Mutating a nanobody against an SCP domain-containing protein

The target is an SCP domain-containing protein from an amniote. The nanobody sits on a site built mostly from loops, where aromatic and proline side chains lie among polar and charged ones. All structures and binding outcomes here are computed predictions, with no experimental measurement behind them.

Target sequence: MTGRFSTCALALLLFCCSSDSFDPSTLPDPRDPEFIKLCVETHNTLRSRVDPPASNMLWMSWDPDLAKTAKAWAKKCLFKHNIYLKERGKVHPKFAFAGENIWTGSASAFNVKGALSAWYSEVEFYDYDTNKCSRVCGHYTQVVWATSYKVGCAVHFCPTVQYISIRNAAHFICNYGPPGNYPVQPYKKGTACSECGGETCTMTMCRK

Starting nanobody sequence: EVQLVESGGGLVQAGGSLRLSCVASGIDFRYAALAWYRQPPGNERDWVATILGGNTKYADSVKGRFTVSRDNAKNTLYLQMNSLEPEDTATYYCWDYVNRIWGQGTLVTVSS

Predicted complex (target, then binder):
């Protein structure tokens, strides 16, 4: 009974789109400093605002190897989780396994904040006290998973994406280390930074 | 290298108490996601309890009788088992969710 917990929650945004003229080169490269900054800052902003407040939320920082994993998988244009995440040591030199969130939508509608907001919006379905979800909520719980302190993201233009009906898509993936979404609350309720385990407190989060 | 080593199992009379230990090495114990499972003779492993970041959760069959705790200074996970009954007889395993590693187990036998 191991590794059974779902990271399959995916957000799809499909709106009216004149995608025939989309230039794929407008999507950011995962080594682009502005893309990296936006991914990291958006995650940490959301993590700093959890309700109830978190006593043990770690600051999330960039990991280039997780980003390489995200890009390699995004290039396959598959609306499913990376099968190699389940193979020990396959996707990262130090983390045995990694977590994953996927957002797929019209390429002209893509932006990092929008994708992260879509993932976070699943908090509407999440009940902290019971740790139960009325609908799929695994994107939210991974974003706010206190002990996931590394993230790497990538986006790829996919003319089509297998397993979903969409064209001219931005296929955006974030991978997380250590992975989250085990069968406990994503963070400990309590006063910010009150349980940092010896780490310093920066902007209401424990900085490893 | 990640290792989990359980100890503290043995023979105990019904109604008795026992404390199991799981010593972990090769991980940052402060941030570990850990659990106790048990395998009754001839049966599958059943989840008993989980601890992560001070959050604990228990199987209904052990609520109120078993308590999970941790000592970060000793890299040790504990399972305090009270009011033991013969159906608690099992090999008890420590599990690390993040590294997907089992310990070797420690046998608990509860006699009537």
């Amino acid at each position: 009974m191991t590794g059974r917990f779902s990271t399959c929650a995916l957000a799809l945004l499909l709106f009216c789109c004149s995608s025939d003229s989309f230039d794929p080169s407008t999507l950011p490269d995962p080594r682009d400093p502005e893309f990296i900054k936006l991914c990291v800052e958006t995650h940490n902003t959301l993590r700093s605002r959890v309700d109830p407040p978190a006593s043990n939320m770690l600051w999330m920082s960039w990991d280039p190897d997780l980003a390489k994993t995200a890009k390699a998988w995004a290039k396959k244009c598959l609306f499913k989780h990376n099968i190699y995440l389940k193979e020990r040591g396959k996707v990262h030199p130090k983390f045995a396994f990694a977590g994953e969130n996927i957002w797929t939508g019209s390429a002209s509608a893509f932006n990092v904040k929008g994708a992260l907001s879509a993932w976070y919006s699943e908090v509407e379905f999440y009940d902290y006290d019971t740790n139960k979800c009325s609908r799929v909520c695994g994107h939210y719980t991974q974003v706010v998973w206190a002990t996931s302190y590394k993230v790497g993201c990538a986006v790829h233009f996919c003319p089509t994406v297998q397993y979903i009906s969409i064209r001219n898509a931005a296929h955006f993936i974030c991978n997380y280390g250590p992975p989250g979404n085990y069968p406990v609350q994503p963070y400990k309720k309590g006063t910010a930074c009150s349980e940092c385990g010896g780490e310093t407190c920066t902007m209401t989060m424990c900085r490893k | 290298e990640v290792q989990l080593v359980e100890s503290g199992g043995g023979l105990v009379q019904a109604g008795g108490s026992l404390r199991l230990s799981c010593v972990a090495s090769g991980i940052d114990f402060r941030y570990a996601a850990l659990a106790w499972y048990r395998q009754p003779p001839g049966n599958e492993r059943d989840w008993v309890a989980t601890i992560l970041g001070g959050n604990t959760k228990y199987a209904d069959s052990v609520k109120g009788r078993f308590t999970v705790s941790r000592d970060n200074a000793k890299n040790t996970l504990y399972l305090q088992m009270n009011s033991l009954e013969p159906e608690d007889t099992a090999t008890y395993y420590c599990w690390d969710y993040v590294n997907r590693i089992w310990g070797q187990g420690t046998l608990v036998t509860v006699s009537s």

Numbering runs sequentially along each chain and follows no antibody scheme. Mutated residues always belong to the binder, and the residues they contact belong to the target. At the start, the binder's CDR1 meets target L58, T147, Y182, E199 and K208. CDR2 lies against W145, V184, Y187 and K188, and CDR3 against R88, F97, P178, Y182 and P183. Each variant is made from, and compared with, the best design so far, called the parent sequence.

The first variant combines A33P in CDR1 with L52H in CDR2. A33 packs against target Y182, and L52 against W145 and V184. Predicted affinity is higher, and this becomes the parent sequence. Proline keeps the Y182 contact, while histidine preserves leucine's packing and adds hydrogen bonds to T147 and the Q185 backbone. A ring that can both pack and hydrogen-bond plausibly suits this partly polar patch, although the two mutations are not tested separately.

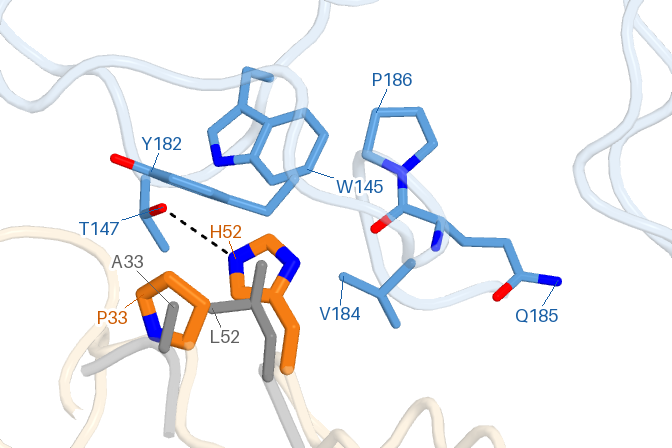
L52H and A33P near target W145, T147, Y182, V184 and Q185, with old side chains in gray, new ones in orange and target residues in blue. Throughout, dashed lines are the polar contacts of just the one model drawn; the text counts only contacts that most of the models share.

Next come R30F in CDR1 and G54S in CDR2. R30 forms a salt bridge with target E199 and hydrogen bonds to the C196 and G197 backbone, while G54 only grazes K188. The pair comes out behind in the prediction. Phenylalanine rests on C196 and G197 but cannot make arginine's polar bonds. Serine gains a hydrogen bond to E195, apparently too little to compensate.

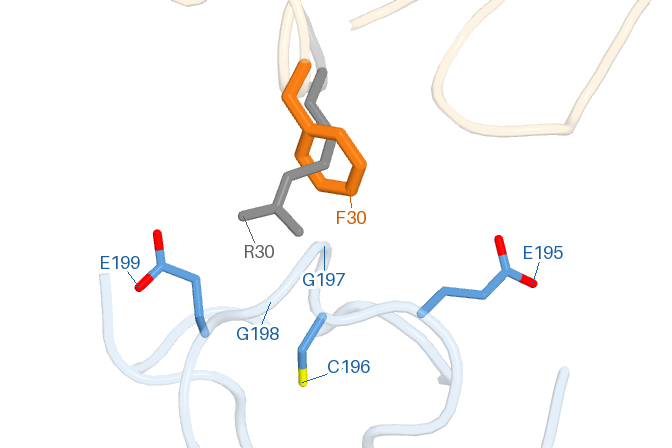
R30F beside target C196, G197 and E199.

P33K is tried with the CDR2 mutations G54R and K57T. P33 rests on target Y182, whereas G54 brushes K188 and K57 brushes T130 and P183. The combination is predicted to be severely damaging, and no reliable binding pose emerges. Lysine may be too long for the space against Y182, and arginine may repel K188, but neither idea can be checked without a pose.

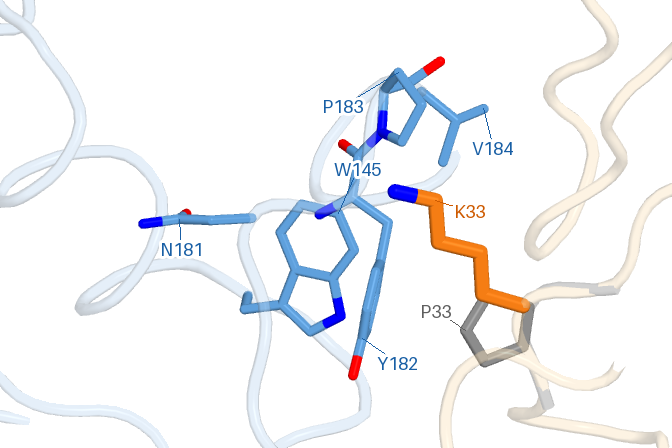
P33K overlaid on the parent's pose, near target W145, Y182, P183 and V184.

Another variant pairs H52T with R100H and I101Y in CDR3. H52 packs and hydrogen-bonds around target T147. R100 lies on F97 and bonds to R88 through its backbone, and I101 hardly reaches R88. Predicted affinity is far lower, and the nanobody cannot be placed with confidence. Shortening two contacting side chains may remove too much support, though no single mutation can be blamed.

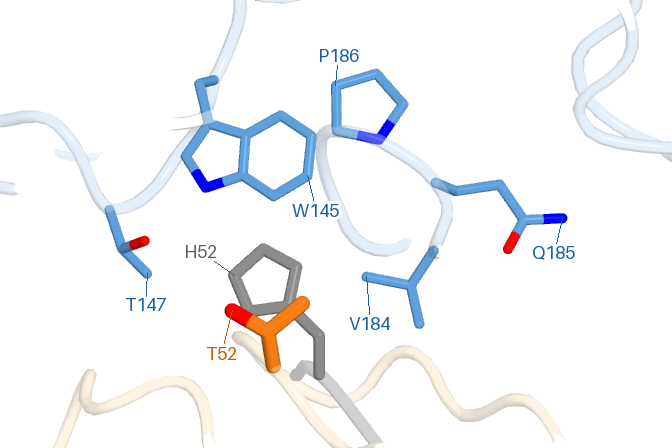
H52T near target W145, T147, V184 and Q185.

R30N alone changes the arginine that reaches target E199 and the C196 and G197 backbone. The variant falls far behind in the prediction. Asparagine holds no steady contact, and binder Y97 loses its backbone hydrogen bond to target Y182. Polarity alone seems insufficient here, probably because asparagine lacks arginine's reach and charge.

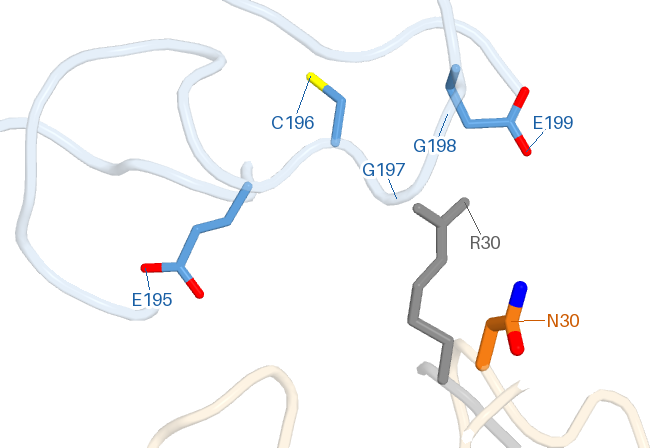
R30N beside target C196, G197 and E199.

G54A, Y97I and R100E are introduced together. G54 skims target K188. In CDR3, Y97 packs against Y182 and P183, and R100 against F97. The set is predicted to be strongly damaging and leaves the pose uncertain. Losing an aromatic ring and reversing a charge could each unsettle CDR3, but their effects cannot be separated from that of G54A.

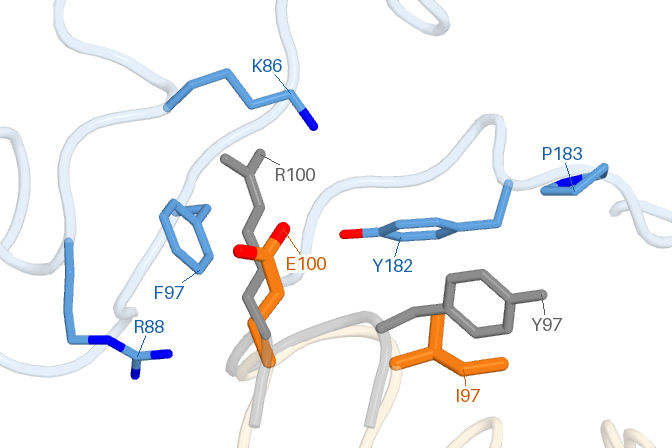
R100E and Y97I near target R88, F97, Y182 and P183.

G54S is now tested alone, at the glycine that just brushes target K188. Predicted affinity is much lower. Serine packs against K188 and hydrogen-bonds to it, while binder R30 loses its packing on G197 and its bond to the C196 backbone. The local contacts do not explain so large a drop. Glycine may allow a loop shape that serine makes less comfortable.

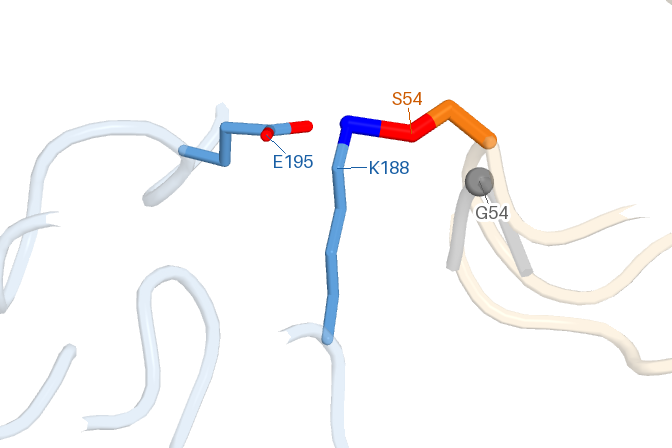
G54S near target K188 and E195.

H52L restores the original leucine, alongside V98D in CDR3. H52 hydrogen-bonds to target T147 and the Q185 backbone, and V98 packs against P178. The prediction puts this variant behind. Leucine keeps the packing on W145 and V184 but loses both hydrogen bonds. Aspartate bonds to Y182, yet placing a charge beside a nonpolar proline may carry its own cost.

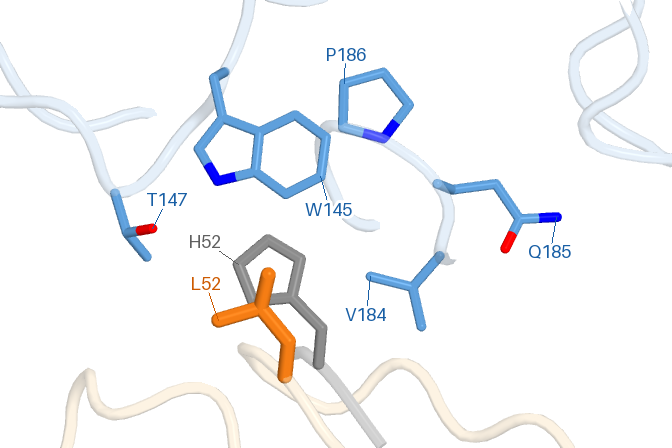
H52L near target W145, T147, V184 and Q185.

H52F and N55T both alter CDR2, where H52 bonds to target T147 and Q185, and N55 to the Y187 backbone. Together they are predicted to be highly damaging. Phenylalanine packs on the same residues as histidine without its hydrogen bonds, and threonine merely grazes K188. The result suggests that packing cannot stand in for this loop's polar contacts.

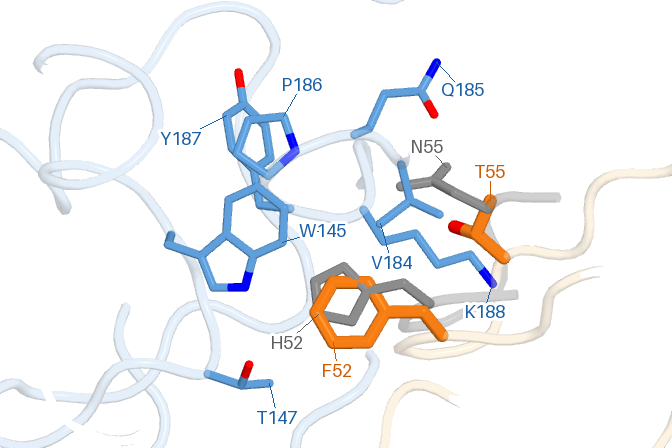
H52F and N55T near target W145, T147, V184, Q185, Y187 and K188.

The next variant carries P33A, G53A and K57Q. P33 sits against target Y182. In CDR2, G53 makes only glancing contact with N56, as K57 does with T130 and P183. The trio comes out ahead in the prediction and becomes the parent sequence. Alanine at 33 still packs on Y182, so proline appears dispensable. Glutamine packs on V184 and hydrogen-bonds to Q185, and binder N55 gains a bond to target Y128. These additions may outweigh the lost salt bridge between binder D28 and target K208 and the loosening of binder R30, though the credit belongs to the whole set.

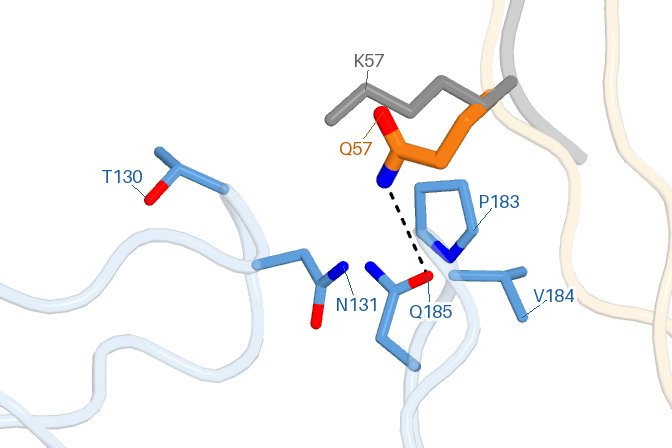
K57Q near target T130, P183, V184 and Q185.

D28E in CDR1 is combined with Y97F. D28 now has no steady partner, and Y97 packs against target Y182 and P183. The pair is predicted to be tolerated, with no clear gain, so the parent sequence stays. Glutamate reaches K208 to form a salt bridge, and phenylalanine keeps tyrosine's packing. The ring at 97 seems to matter more than its hydroxyl.

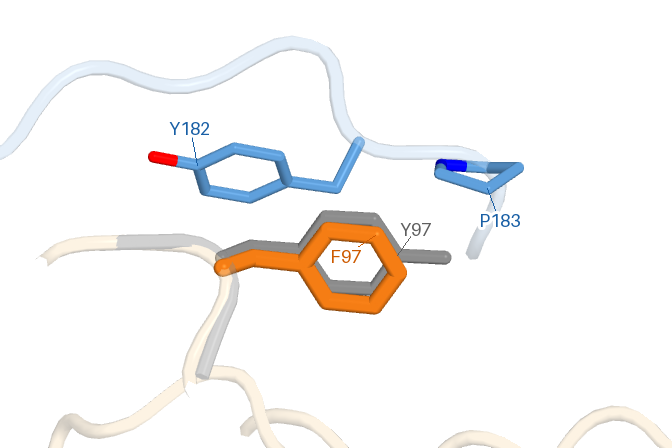
Y97F beside target Y182 and P183.

G54S, Q57K and V98A form the following variant. G54 grazes target K188, Q57 engages V184 and Q185, and V98 packs on P178 and Y182. Predicted affinity is about unchanged, and the parent sequence is retained. Serine bonds to K188 and E195, lysine gives up glutamine's contacts, and alanine touches its neighbors only lightly. Gains and losses may be canceling.

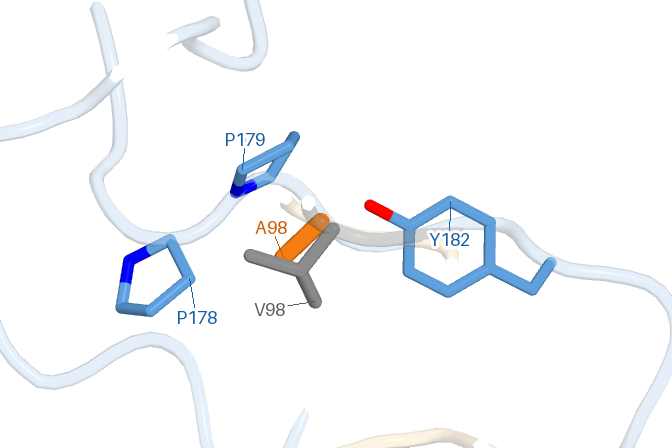
V98A near target P178, P179 and Y182.

V98A is then made alone, trimming the valine that rests on target P178 and Y182. It is predicted to be advantageous and joins the parent sequence. Alanine makes only faint contacts, but binder D28 regains its salt bridge with target K208, and binder H52 its bond to the Q185 backbone. A smaller side chain may let the rest of the nanobody settle better. By inference, G54S and Q57K together offset this benefit in the previous variant.

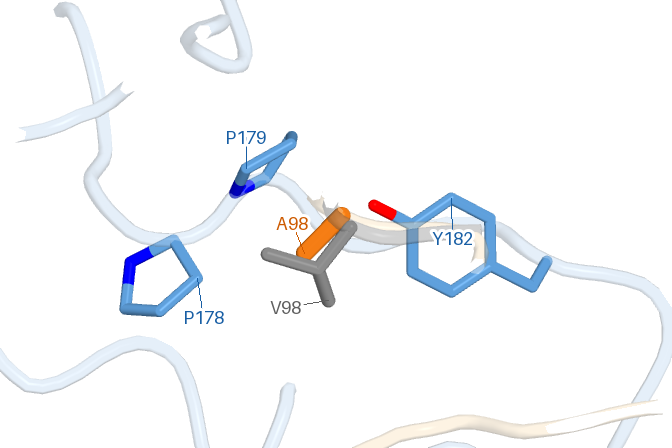
V98A on its own, near target P178, P179 and Y182.

R30S is paired with Y97F. In this parent sequence R30 packs on target G197, and Y97 on Y182 and P183. Predicted affinity is lower. Serine has no steady contact, while phenylalanine preserves the ring packing. Since Y97F was tolerated alongside D28E, shortening residue 30 is the likelier cause.

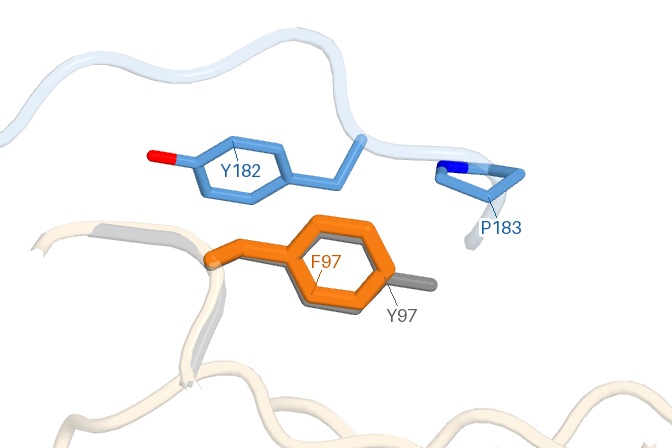
Y97F against target Y182 and P183.

A53N changes an alanine whose backbone hydrogen-bonds to target N56. The variant comes out behind in the prediction. Asparagine packs on N56 and bonds to it, but neighboring binder H52 loses hydrogen bonds to target W145 and the Q185 backbone. The larger side chain probably gains its contact by nudging the histidine out of place.

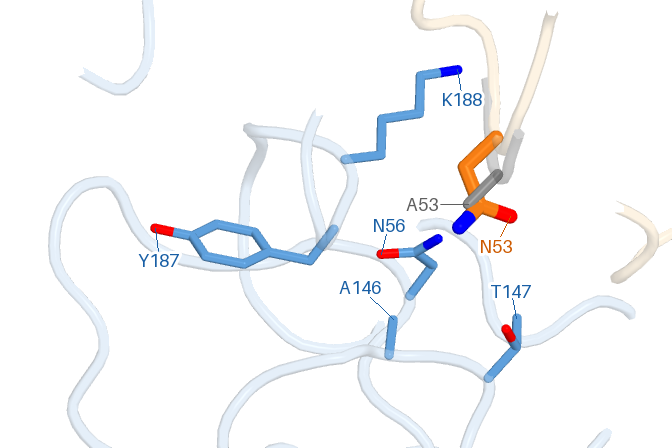
A53N near target N56, T147, Y187 and K188.

R30Y, G54S and Q57K are tried together. R30 lies on target G197, G54 skims K188, and Q57 contacts V184 and Q185. This set is predicted to be damaging. Tyrosine bonds to the E195 and G197 backbone, and serine packs on K188. However, lysine loses glutamine's contacts, and binder H52 and A53 lose their bonds to target W145 and N56. A weakened CDR2 may outweigh whatever tyrosine adds.

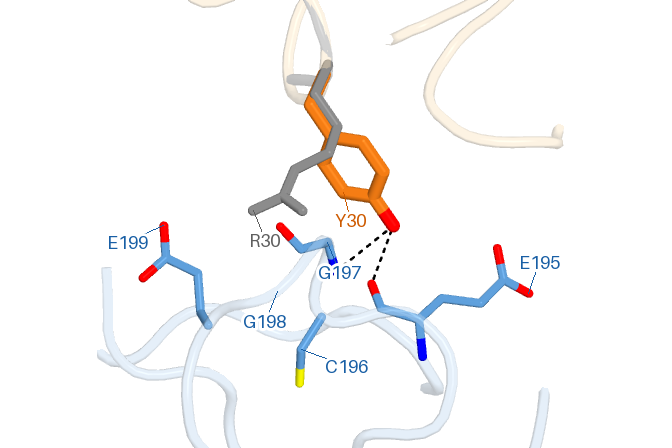
R30Y beside target E195, C196, G197 and E199.

H52L is combined with N99W in CDR3. H52 now hydrogen-bonds to target W145, T147 and the Q185 backbone, while N99 bonds to R88 through its own backbone. Predicted affinity drops sharply. Tryptophan keeps the R88 bond and adds packing on A96, but leucine makes none of histidine's hydrogen bonds. That loss fits the other replacements of H52, although tryptophan's bulk could contribute.

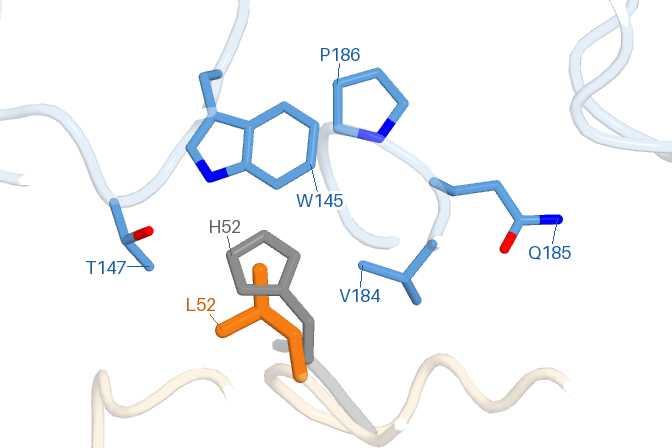
H52L beside target W145, T147, V184, Q185 and P186.

R30E and A53D introduce acidic side chains where R30 packs on target G197 and the A53 backbone bonds to N56. The prediction places the variant far behind. Glutamate scarcely touches C196 and G197, and may be repelled by nearby E199. Aspartate engages N56 much as asparagine did, and binder H52 again loses its bond to target W145.

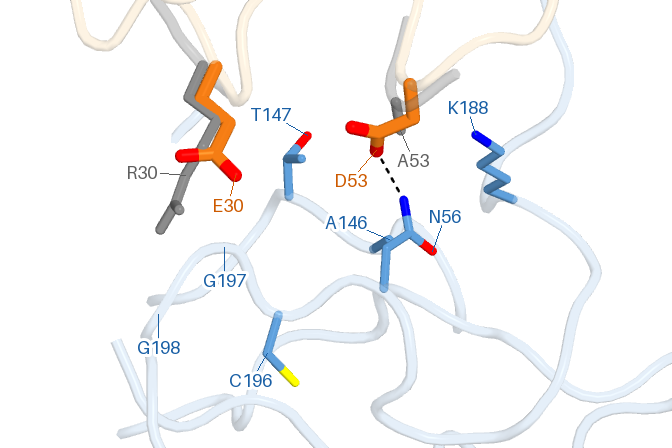
A53D and R30E near target N56, T147, K188, C196 and G197.

The best design overall is the parent sequence established by V98A alone. It differs from the start by L52H, G53A, K57Q and V98A. Its predicted affinity is far higher than that of the starting nanobody, and its modelled interface is confident.

Final nanobody sequence: EVQLVESGGGLVQAGGSLRLSCVASGIDFRYAALAWYRQPPGNERDWVATIHAGNTQYADSVKGRFTVSRDNAKNTLYLQMNSLEPEDTATYYCWDYANRIWGQGTLVTVSS

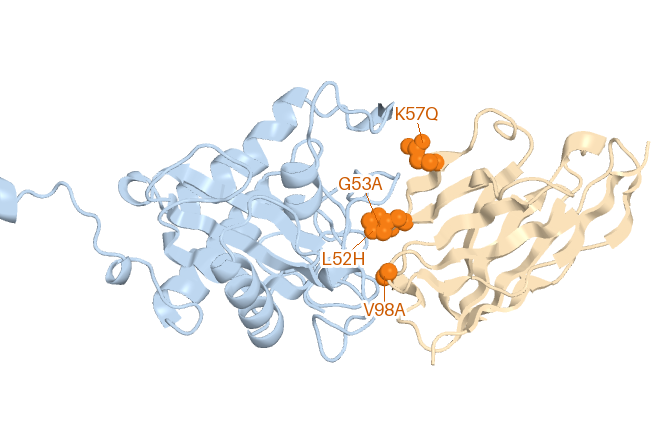
The final complex, with the target in pale blue, the binder in pale orange and side chains that differ from the start as orange spheres.

Against this target, the predictions favor a CDR2 that combines packing with hydrogen bonding. Histidine at binder position 52 does both around target W145, T147, V184 and Q185, and every variant replacing it falls behind, though always with other mutations present. Asparagine at 55 and glutamine at 57 extend this network across Y128, Q185 and Y187. Between them, the predictions prefer small residues, with alanine at 53 and glycine at 54.

In CDR1, the predictions favor arginine at 30, near target G197 and E199, and accept alanine or proline at 33 against Y182. Binder Y31 and D28 supply contacts with K208, although Y31 is never varied. In CDR3, they favor an aromatic ring at 97 against Y182 and P183, and alanine at 98. Binder N99 and R100 hold target R88 through their backbones, with R100 also lying on F97.

The changes to avoid, on these predictions, are short or acidic side chains at 30, purely nonpolar ones at 52, and larger polar ones at 53 or 54. A new contact is also no guarantee of higher predicted affinity, since it can come at the expense of contacts elsewhere in the interface.